Scientist: The target is a SnoaL-like domain-containing protein from the Asgard group: MNSADIDGVKKTLQIYFEGNKELDSKKILSVWDEDLKIISTEKTQGPPAWIEMEEYYRKEINNDMTQWGIEFDVITTDIFRNCASVRVDVKYRVGSRNFKETQFLHLLKKGDELIIYSKIFTCY

The starting antibody Fv is: VH: EVQLVESGGGLVQPGGSLRLSCAASGFDVRKNIIHWVRQAPGKGLEWVASIILLIQFISYADSVKGRFTISADTSKNTAYLQMNSLRAEDTAVYYCARERYEREEDSNIVTFYGMDYWGQGTLVTVSS VL: DIQMTQSPSSLSASVGDRVTITCRASQSVDSYLAWYQQKPGKAPKLLIYSASSLGSGVPSRFSGSRSGTDFTLTISSLQPEDFATYYCQQSYSPVFTFGQGTKVEIK

Computed backbone of the complex, before any changes:
């Protein structure tokens, strides 16, 4: 078992960002844990939060995500042993509206890879 | 036992709407891909839409973008296809199908295992 | 969108024949290619996934192969139950495109 390091975190984040920019589900799935937890601070307001919510916001994005212009800004990265925690600020457009999110990603070293096993986020 | 059951098909006028349901059992829609695939009478298969709930990923065929919406209700283990602004060319049998996927450790590779279980199909007829 | 072009559109064959159906992708789909069999009035049945892997319960006379953007489904010795329409389908892109189909008929 190898410890997590900044290069491993950057590799995982790059695949995650590329998957979103390219709308490539396989890239996104390749860095998610199969039991991933996604939690939002807003269940009934703004963009959708948890899977059990209506997919309203995701539907809007997926309908024309080729033009959403998504941008990612890594704000903090904290690494200790086989774990990492990352704050990412995200900006994108859906139709004529601009959106911002802050995502807190938690990663765990699994074999030679860092895998995202939880995401907590808020839209504003 | 894996099973998918479509419902909600019927006759509708052009410009109308229908909502199809795909009730799943024997697997968790949250951990699989759900597809809608249609087949017009005497024609081939046409993929319509897919949802990968784990990563909140949805995709549509160009022929239905802006008119159809795929969704799911995980508490009912059911996927839906909301079809609006229906046209004659939307006349088809609509199937739902599930596809398993698996991430391969240490390779950044994901395998899509194919649509191994399909429903019986539900007929949608769009005519005056 | 990635176009999937099958050939031939139809073929006639006898029981025992070796049958080959091809599918060409308009751009790379890596190995994200599946083959399906469909009989009239029935839902499709998965035969091959990942270009060459056999689906569960599928007879070993079915095989798939890839050469670049060209994919082949082979039935080594055609059986009476294999007369059907066959479809390829790519899952590489967000748009999961099917080929137009190949009908295999009894001679």
């Amino acid at each position: 078992m190898n410890s997590a390091d900044i290069d491993g975190v950057k590799k995982t984040l790059q695949i995650y960002f590329e998957g979103n920019k390219e709308l490539d589900s396989k890239k996104i799935l390749s860095v998610w844990d199969e039991d991933l937890k996604i939690i939002s601070t807003e269940k009934t307001q703004g963009p959708p939060a948890w899977i059990e919510m209506e997919e309203y916001y995701r539907k809007e994005i997926n309908n024309d995500m080729t033009q959403w212009g998504i941008e990612f800004d890594v704000i903090t990265t904290d690494i200790f042993r086989n774990c990492a925690s990352v704050r990412v600020d995200v900006k994108y457009r859906v139709g004529s509206r601009n959106f911002k999110e802050t995502q807190f990603l938690h990663l765990l070293k699994k074999g030679d890879e860092l895998i995202i096993y939880s995401k907590i986020f808020t839209c504003y | 036992e894996v099973q998918l059951v479509e419902s909600g098909g019927g006759l509708v006028q052009p410009g109308g709407s229908l909502r199809l349901s795909c009730a799943a059992s024997g697997f968790d829609v949250r951990k699989n891909i759900i597809h809608w695939v249609r087949q017009a009478p005497g024609k081939g298969l046409e993929w319509v839409a897919s949802i990968i709930l784990l990563i909140q990923f949805i995709s549509y065929a160009d022929s239905v973008k802006g008119r159809f919406t795929i969704s799911a209700d995980t508490s009912k283990n059911t996927a839906y296809l909301q079809m609006n602004s229906l046209r004659a060319e939307d006349t088809a049998v609509y199937y739902c199908a599930r596809e398993r996927y698996e991430r391969e450790e240490d390779s950044n590779i994901v395998t899509f295992y194919g649509m191994d279980y399909w429903g019986q199909g539900t007929l949608v007829t769009v005519s005056s | 969108d990635i176009q999937m072009t099958q050939s031939p559109s139809s073929l006639s064959a006898s029981v025992g024949d070796r049958v080959t159906i091809t599918c060409r992708a308009s751009q790379s789909v890596d190995s994200y290619l599946a083959w399906y069999q469909q009989k009239p009035g029935k839902a499709p049945k998965l035969l091959i996934y990942s270009a060459s892997s056999l689906g569960s319960g599928v007879p070993s006379r079915f095989s798939g192969s890839r050469s670049g953007t060209d994919f082949t489904l082979t039935i080594s010795s055609l059986q009476p139950e294999d007369f059907a329409t066959y479809y390829c389908q790519q899952s590489y892109s967000p748009v999961f495109t099917f080929g137009q189909g190949t009908k295999v008929e009894i001679k």

Where do they meet?

Colleague: All structures and outcomes here are computed predictions, untested by experiment. Numbering is sequential along each chain; binder residues carry VH or VL, and the rest are the target's. CDR-H2 covers a largely hydrophobic patch around Leu23, Ile28, Leu29 and Trp32. CDR-H3 reaches Ser30 and Glu113, while VL touches Leu23 and Lys26.

Scientist: True or false: VH R103Y binds about as well as the starting design, our first template?

Colleague: False; predicted binding is far worse. VH Arg103 lies against Ser30 and Ile115 and forms a salt bridge with Glu113. Tyrosine lacks that charge, which may matter, but the variant cannot be placed reliably.

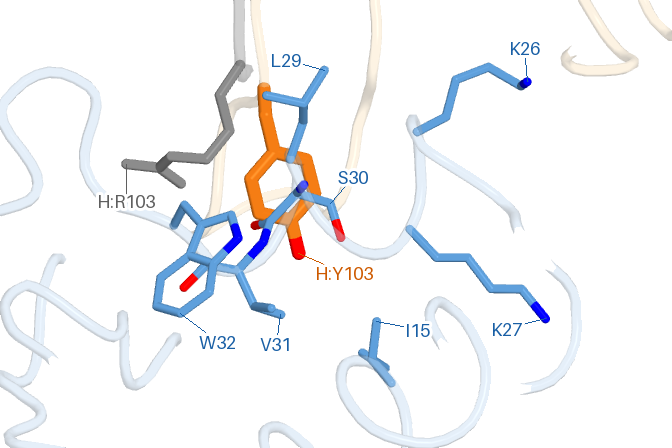
VH R103Y overlaid on the template's pose near Ser30, with the old side chain gray, the new orange and target residues blue. In every panel, a dashed line is a polar contact in that particular model; the text counts only contacts that most of the models share.

Scientist: Could VH R103E+S107N weaken the interaction?

Colleague: Yes, a large loss is predicted. In the template both positions engage Glu113, VH Ser107 through a backbone hydrogen bond. Glutamate might repel Glu113, but the new contacts are uncertain and neither replacement is isolated.

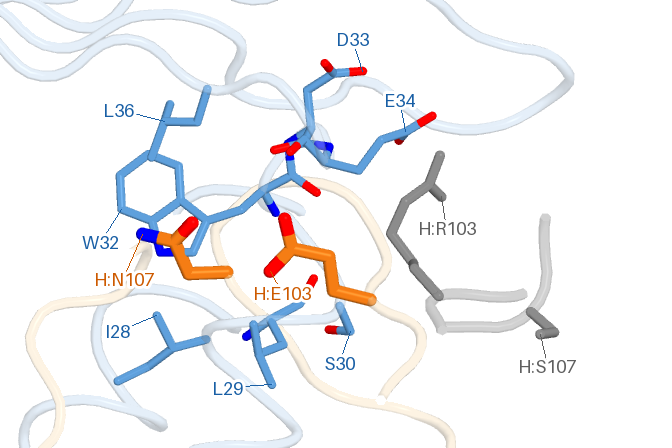
VH R103E+S107N overlaid on the template's pose near Leu29, Ser30 and Trp32.

Scientist: Is VH F57L+D106R harmful or helpful?

Colleague: Harmful, as modelled. VH Leu57 keeps phenylalanine's contacts with Leu23 and Ser25, but VH Arg106 loses aspartate's hydrogen bonds to Asp112 and Glu113. The binder shifts and the VH Arg103 salt bridge breaks, so a seemingly complementary charge guarantees nothing.

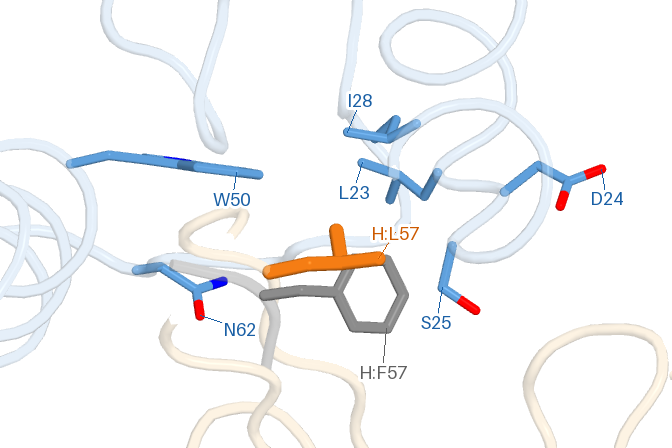
VH F57L beside Leu23 and Ser25.

Scientist: Is VH N108R a gain, a loss or neutral for binding?

Colleague: Neutral in the prediction, so the template stays. Asparagine only grazes the target, whereas arginine hydrogen-bonds to Thr12 and pairs with Glu113. However, it approaches positive Lys11, and VH Arg103 loses its bridge as the binder shifts. These effects may cancel.

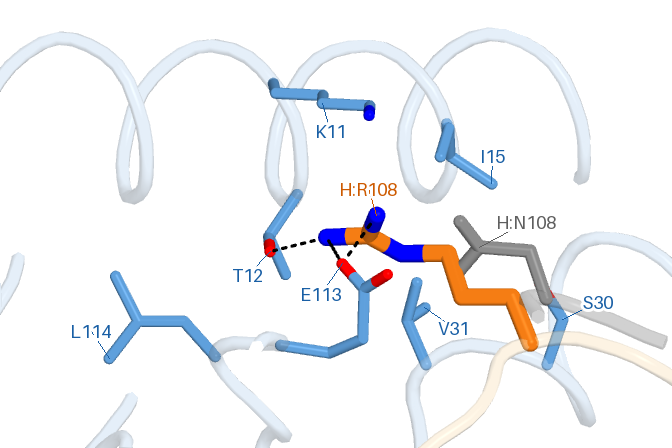
VH N108R among Lys11, Thr12 and Glu113.

Scientist: Would you expect VH Q56Y to help engagement?

Colleague: Yes, it is expected to help, and it becomes the template. This CDR-H2 glutamine hardly reaches Ile38 and Trp50. Tyrosine rests against Trp50, Ile51 and Glu55 and hydrogen-bonds to Glu55. A ring with a polar tip seems to suit this partly hydrophobic, partly acidic helix.

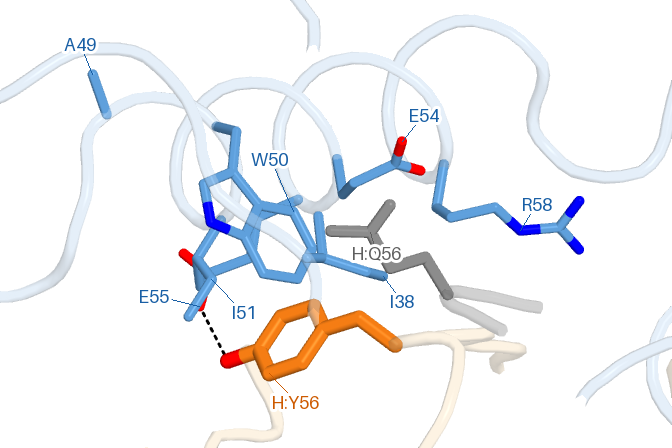
VH Q56Y beside Trp50, Ile51 and Glu55.

Scientist: Is it true that VH F112Y + VL V95Q leaves binding unaffected?

Colleague: No, predicted binding drops. VH Tyr112 retains the packing against Lys26 and Leu29 and adds hydrogen bonds to Ser25 and the Lys26 backbone. VL position 95 skims Asn63 either way. These contacts do not explain the loss.

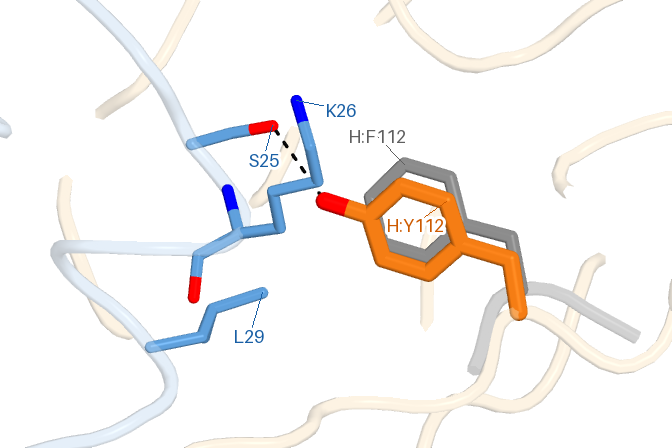
VH F112Y beside Ser25, Lys26 and Leu29.

Scientist: True or false: VH L53P+N108K and the template bind about equally?

Colleague: False; the variant is predicted to bind better, and both replacements carry forward. VH Asn108 touches Ile15, while lysine adds Val31 and a salt bridge to Glu113. VH position 53 makes no lasting contact before or after, though proline could stiffen CDR-H2, so the credit cannot be divided.

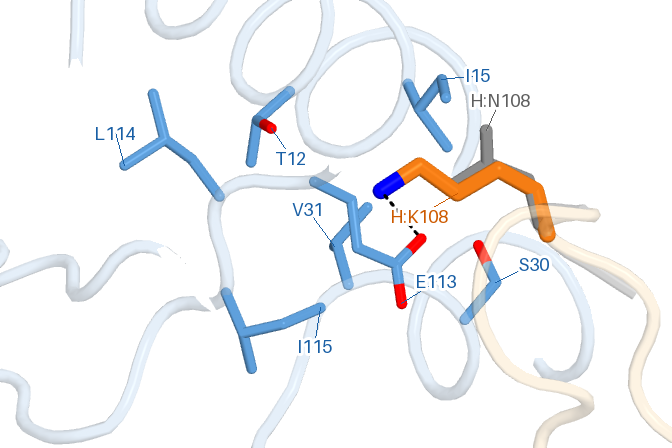
VH N108K among Ile15, Val31 and Glu113.

Scientist: Could VH E105R+D106G weaken the interaction?

Colleague: Unlikely; it is predicted to strengthen it, and both join the template. VH Asp106 sits near acidic Asp112 and Glu113. Glycine gives up the Asp112 contacts but keeps the backbone hydrogen bond to Glu113, which VH position 105 only brushes in either form. Together they plausibly relieve charge repulsion.

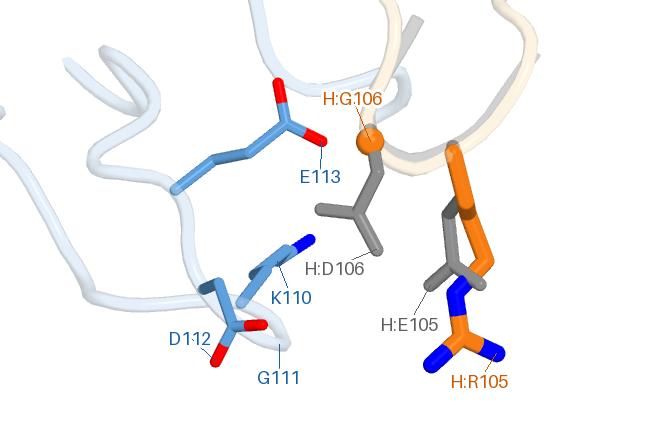
VH E105R+D106G near Asp112 and Glu113.

Scientist: Does VH F57Y+F112L harm or help the complex?

Colleague: It is predicted to harm it greatly. VH Tyr57 gains a hydrogen bond to the Leu23 backbone but loses Ile28, and VH Leu112 keeps Lys26 but loses Leu29. Thinner coverage of the hydrophobic patch may be responsible.

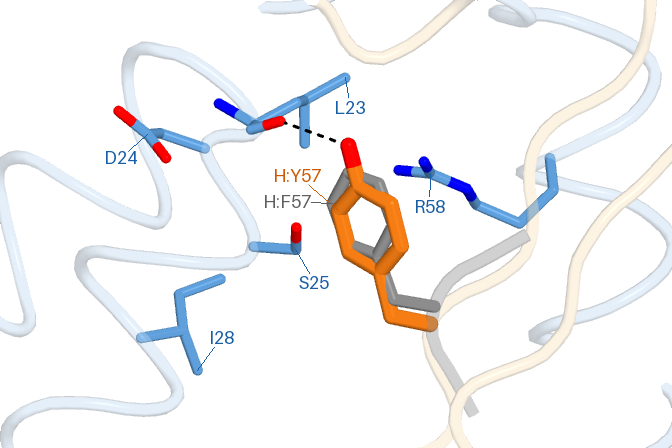
VH F57Y near Leu23, Ile28 and Arg58.

Scientist: How would you label VH I58V: gain, loss or neutral?

Colleague: A large predicted loss. Valine touches Glu55 and Arg58 as isoleucine does, but nearby VH Tyr56 loses its packing and hydrogen bond with Glu55. Removing one carbon may therefore act indirectly, through a neighbor.

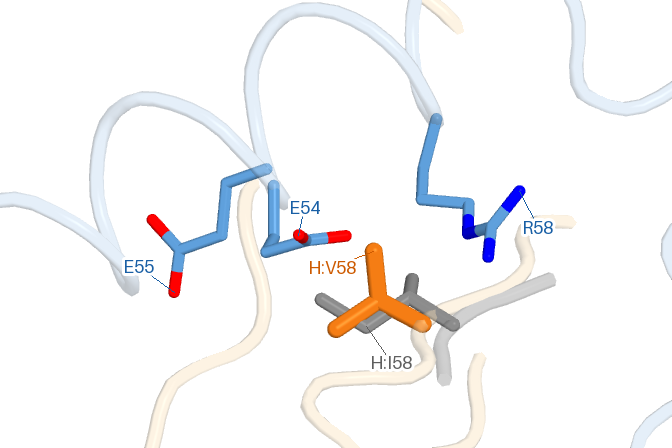
VH I58V beside Glu55 and Arg58.

Scientist: Would you expect VH R30V+K108L to help engagement?

Colleague: No, it is expected to hinder it severely. In CDR-H1, VH Val30 loses arginine's hydrogen bonds to the Glu34 and Leu36 backbones. VH Leu108 touches more residues than lysine but cannot form its salt bridge to Glu113, and VH Arg103 loses its bridge too. Extra packing apparently cannot replace these polar links.

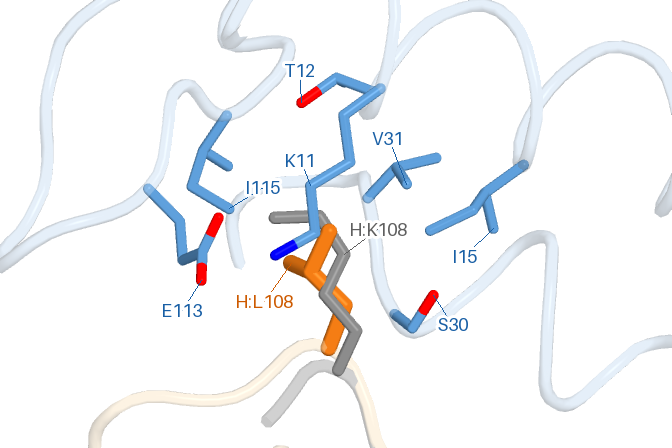
VH K108L among Ile15, Val31 and Glu113.

Scientist: Is it true that VH L54H+G106H leaves binding unchanged?

Colleague: No, computed binding falls sharply. VH Leu54 rests on Glu34, and histidine adds hydrogen bonds to the Asp33 and Glu34 backbones. However, VH His106 loses glycine's bond to Glu113, VH Arg30 releases Leu36, and VH Tyr56 releases Glu55. Either histidine could be unsettling the fit.

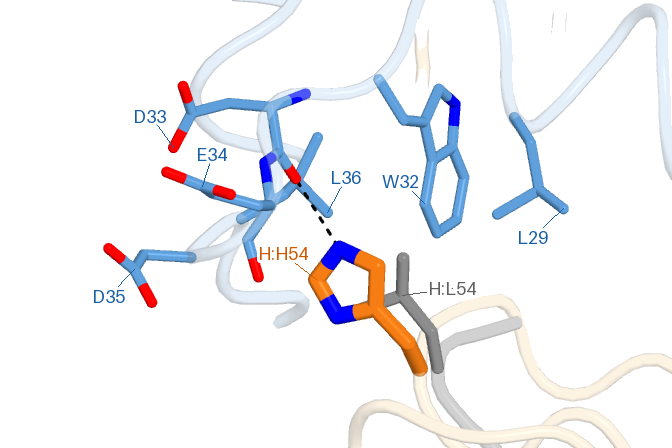
VH L54H beside Asp33, Glu34 and Leu36.

Scientist: True or false: VH R103I binds about as well as the template?

Colleague: False; it is modelled as far worse. Isoleucine touches Leu29 and Ser30 but loses Ile115 and the Glu113 bridge. VH Arg105 pairs with Glu113 instead without rescuing the variant, suggesting that VH Arg103 matters for its reach as well as its charge.

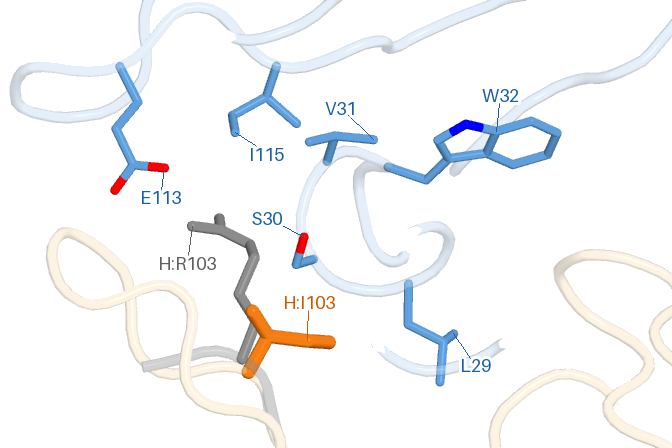
VH R103I near Ser30, Glu113 and Ile115.

Scientist: Could VH Y56R weaken the interaction?

Colleague: Yes, greatly, according to the prediction. Tyrosine lies along Trp50, Ile51, Glu54 and Glu55, whereas arginine finds no stable partner despite the nearby acids. The ring's packing seems more useful here than charge.

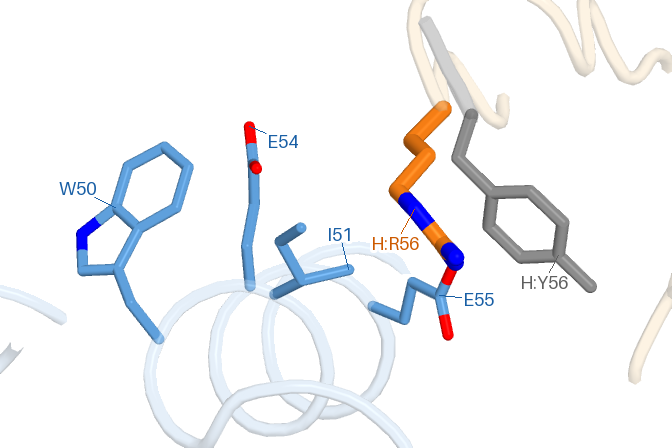
VH Y56R near Trp50, Ile51 and Glu55.

Scientist: Is VH Y56R + VL Y92H harmful or helpful?

Colleague: Very harmful, as computed. VH Arg56 now touches Ile38 and pairs with Glu54, but lacks tyrosine's contacts with Trp50, Ile51 and Glu55. VL His92 loses the backbone hydrogen bond to Lys26. Since VH Y56R fares badly alone, the VL replacement's share is unclear.

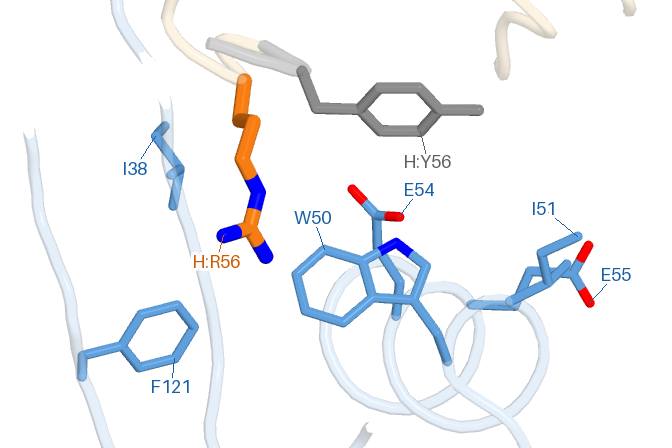
VH Y56R near Ile38, Trp50 and Glu54.

Scientist: Is VH R30N+I58P a gain, a loss or neutral?

Colleague: A large loss in predicted binding. The shorter VH Asn30 loses the Glu34 and Leu36 hydrogen bonds. VH Pro58 trades packing against Glu55 and Arg58 for a backbone bond to Asn62, while VH Tyr60 loses its own bond there. Either replacement could be responsible.

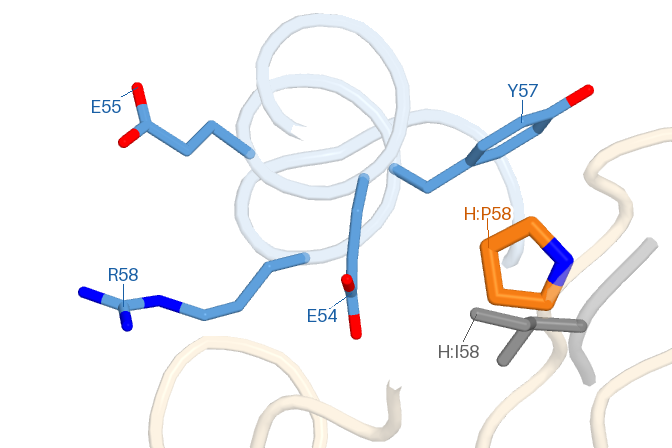
VH I58P near Glu55 and Arg58.

Scientist: Which design is best overall?

Colleague: The one carrying VH L53P+Q56Y+E105R+D106G+N108K, with a confidently modelled interface and far better predicted binding than the start: VH: EVQLVESGGGLVQPGGSLRLSCAASGFDVRKNIIHWVRQAPGKGLEWVASIIPLIYFISYADSVKGRFTISADTSKNTAYLQMNSLRAEDTAVYYCARERYERERGSKIVTFYGMDYWGQGTLVTVSS VL: DIQMTQSPSSLSASVGDRVTITCRASQSVDSYLAWYQQKPGKAPKLLIYSASSLGSGVPSRFSGSRSGTDFTLTISSLQPEDFATYYCQQSYSPVFTFGQGTKVEIK

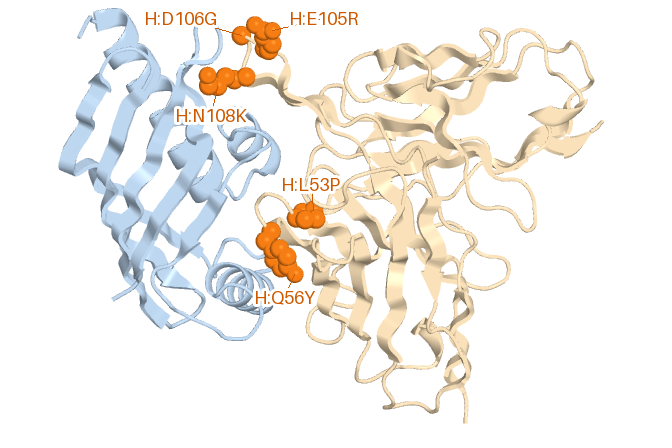
The final complex, with the target pale blue, the binder pale orange and side chains that differ from the start as orange spheres.

Scientist: What does this target want from a binder?

Colleague: The predictions favor VH Tyr56 against Trp50, Ile51 and Glu55, with VH Ile58 alongside, and VH Phe57 and VH Phe112 over the Ile28 and Leu29 patch. Near Glu113 they favor long, positive side chains, VH Arg103 and VH Lys108, in a less acidic loop with small VH Gly106. VH Arg30 supplies hydrogen bonds to the target's backbone. The evidence is clearest for VH positions 56, 58 and 103; the other preferences rest on paired replacements.

They disfavor removing VH Arg103, trading the VH Tyr56 ring for a positive charge, shortening VH Ile58, and adding hydrogen bonds or packing at the expense of existing anchors.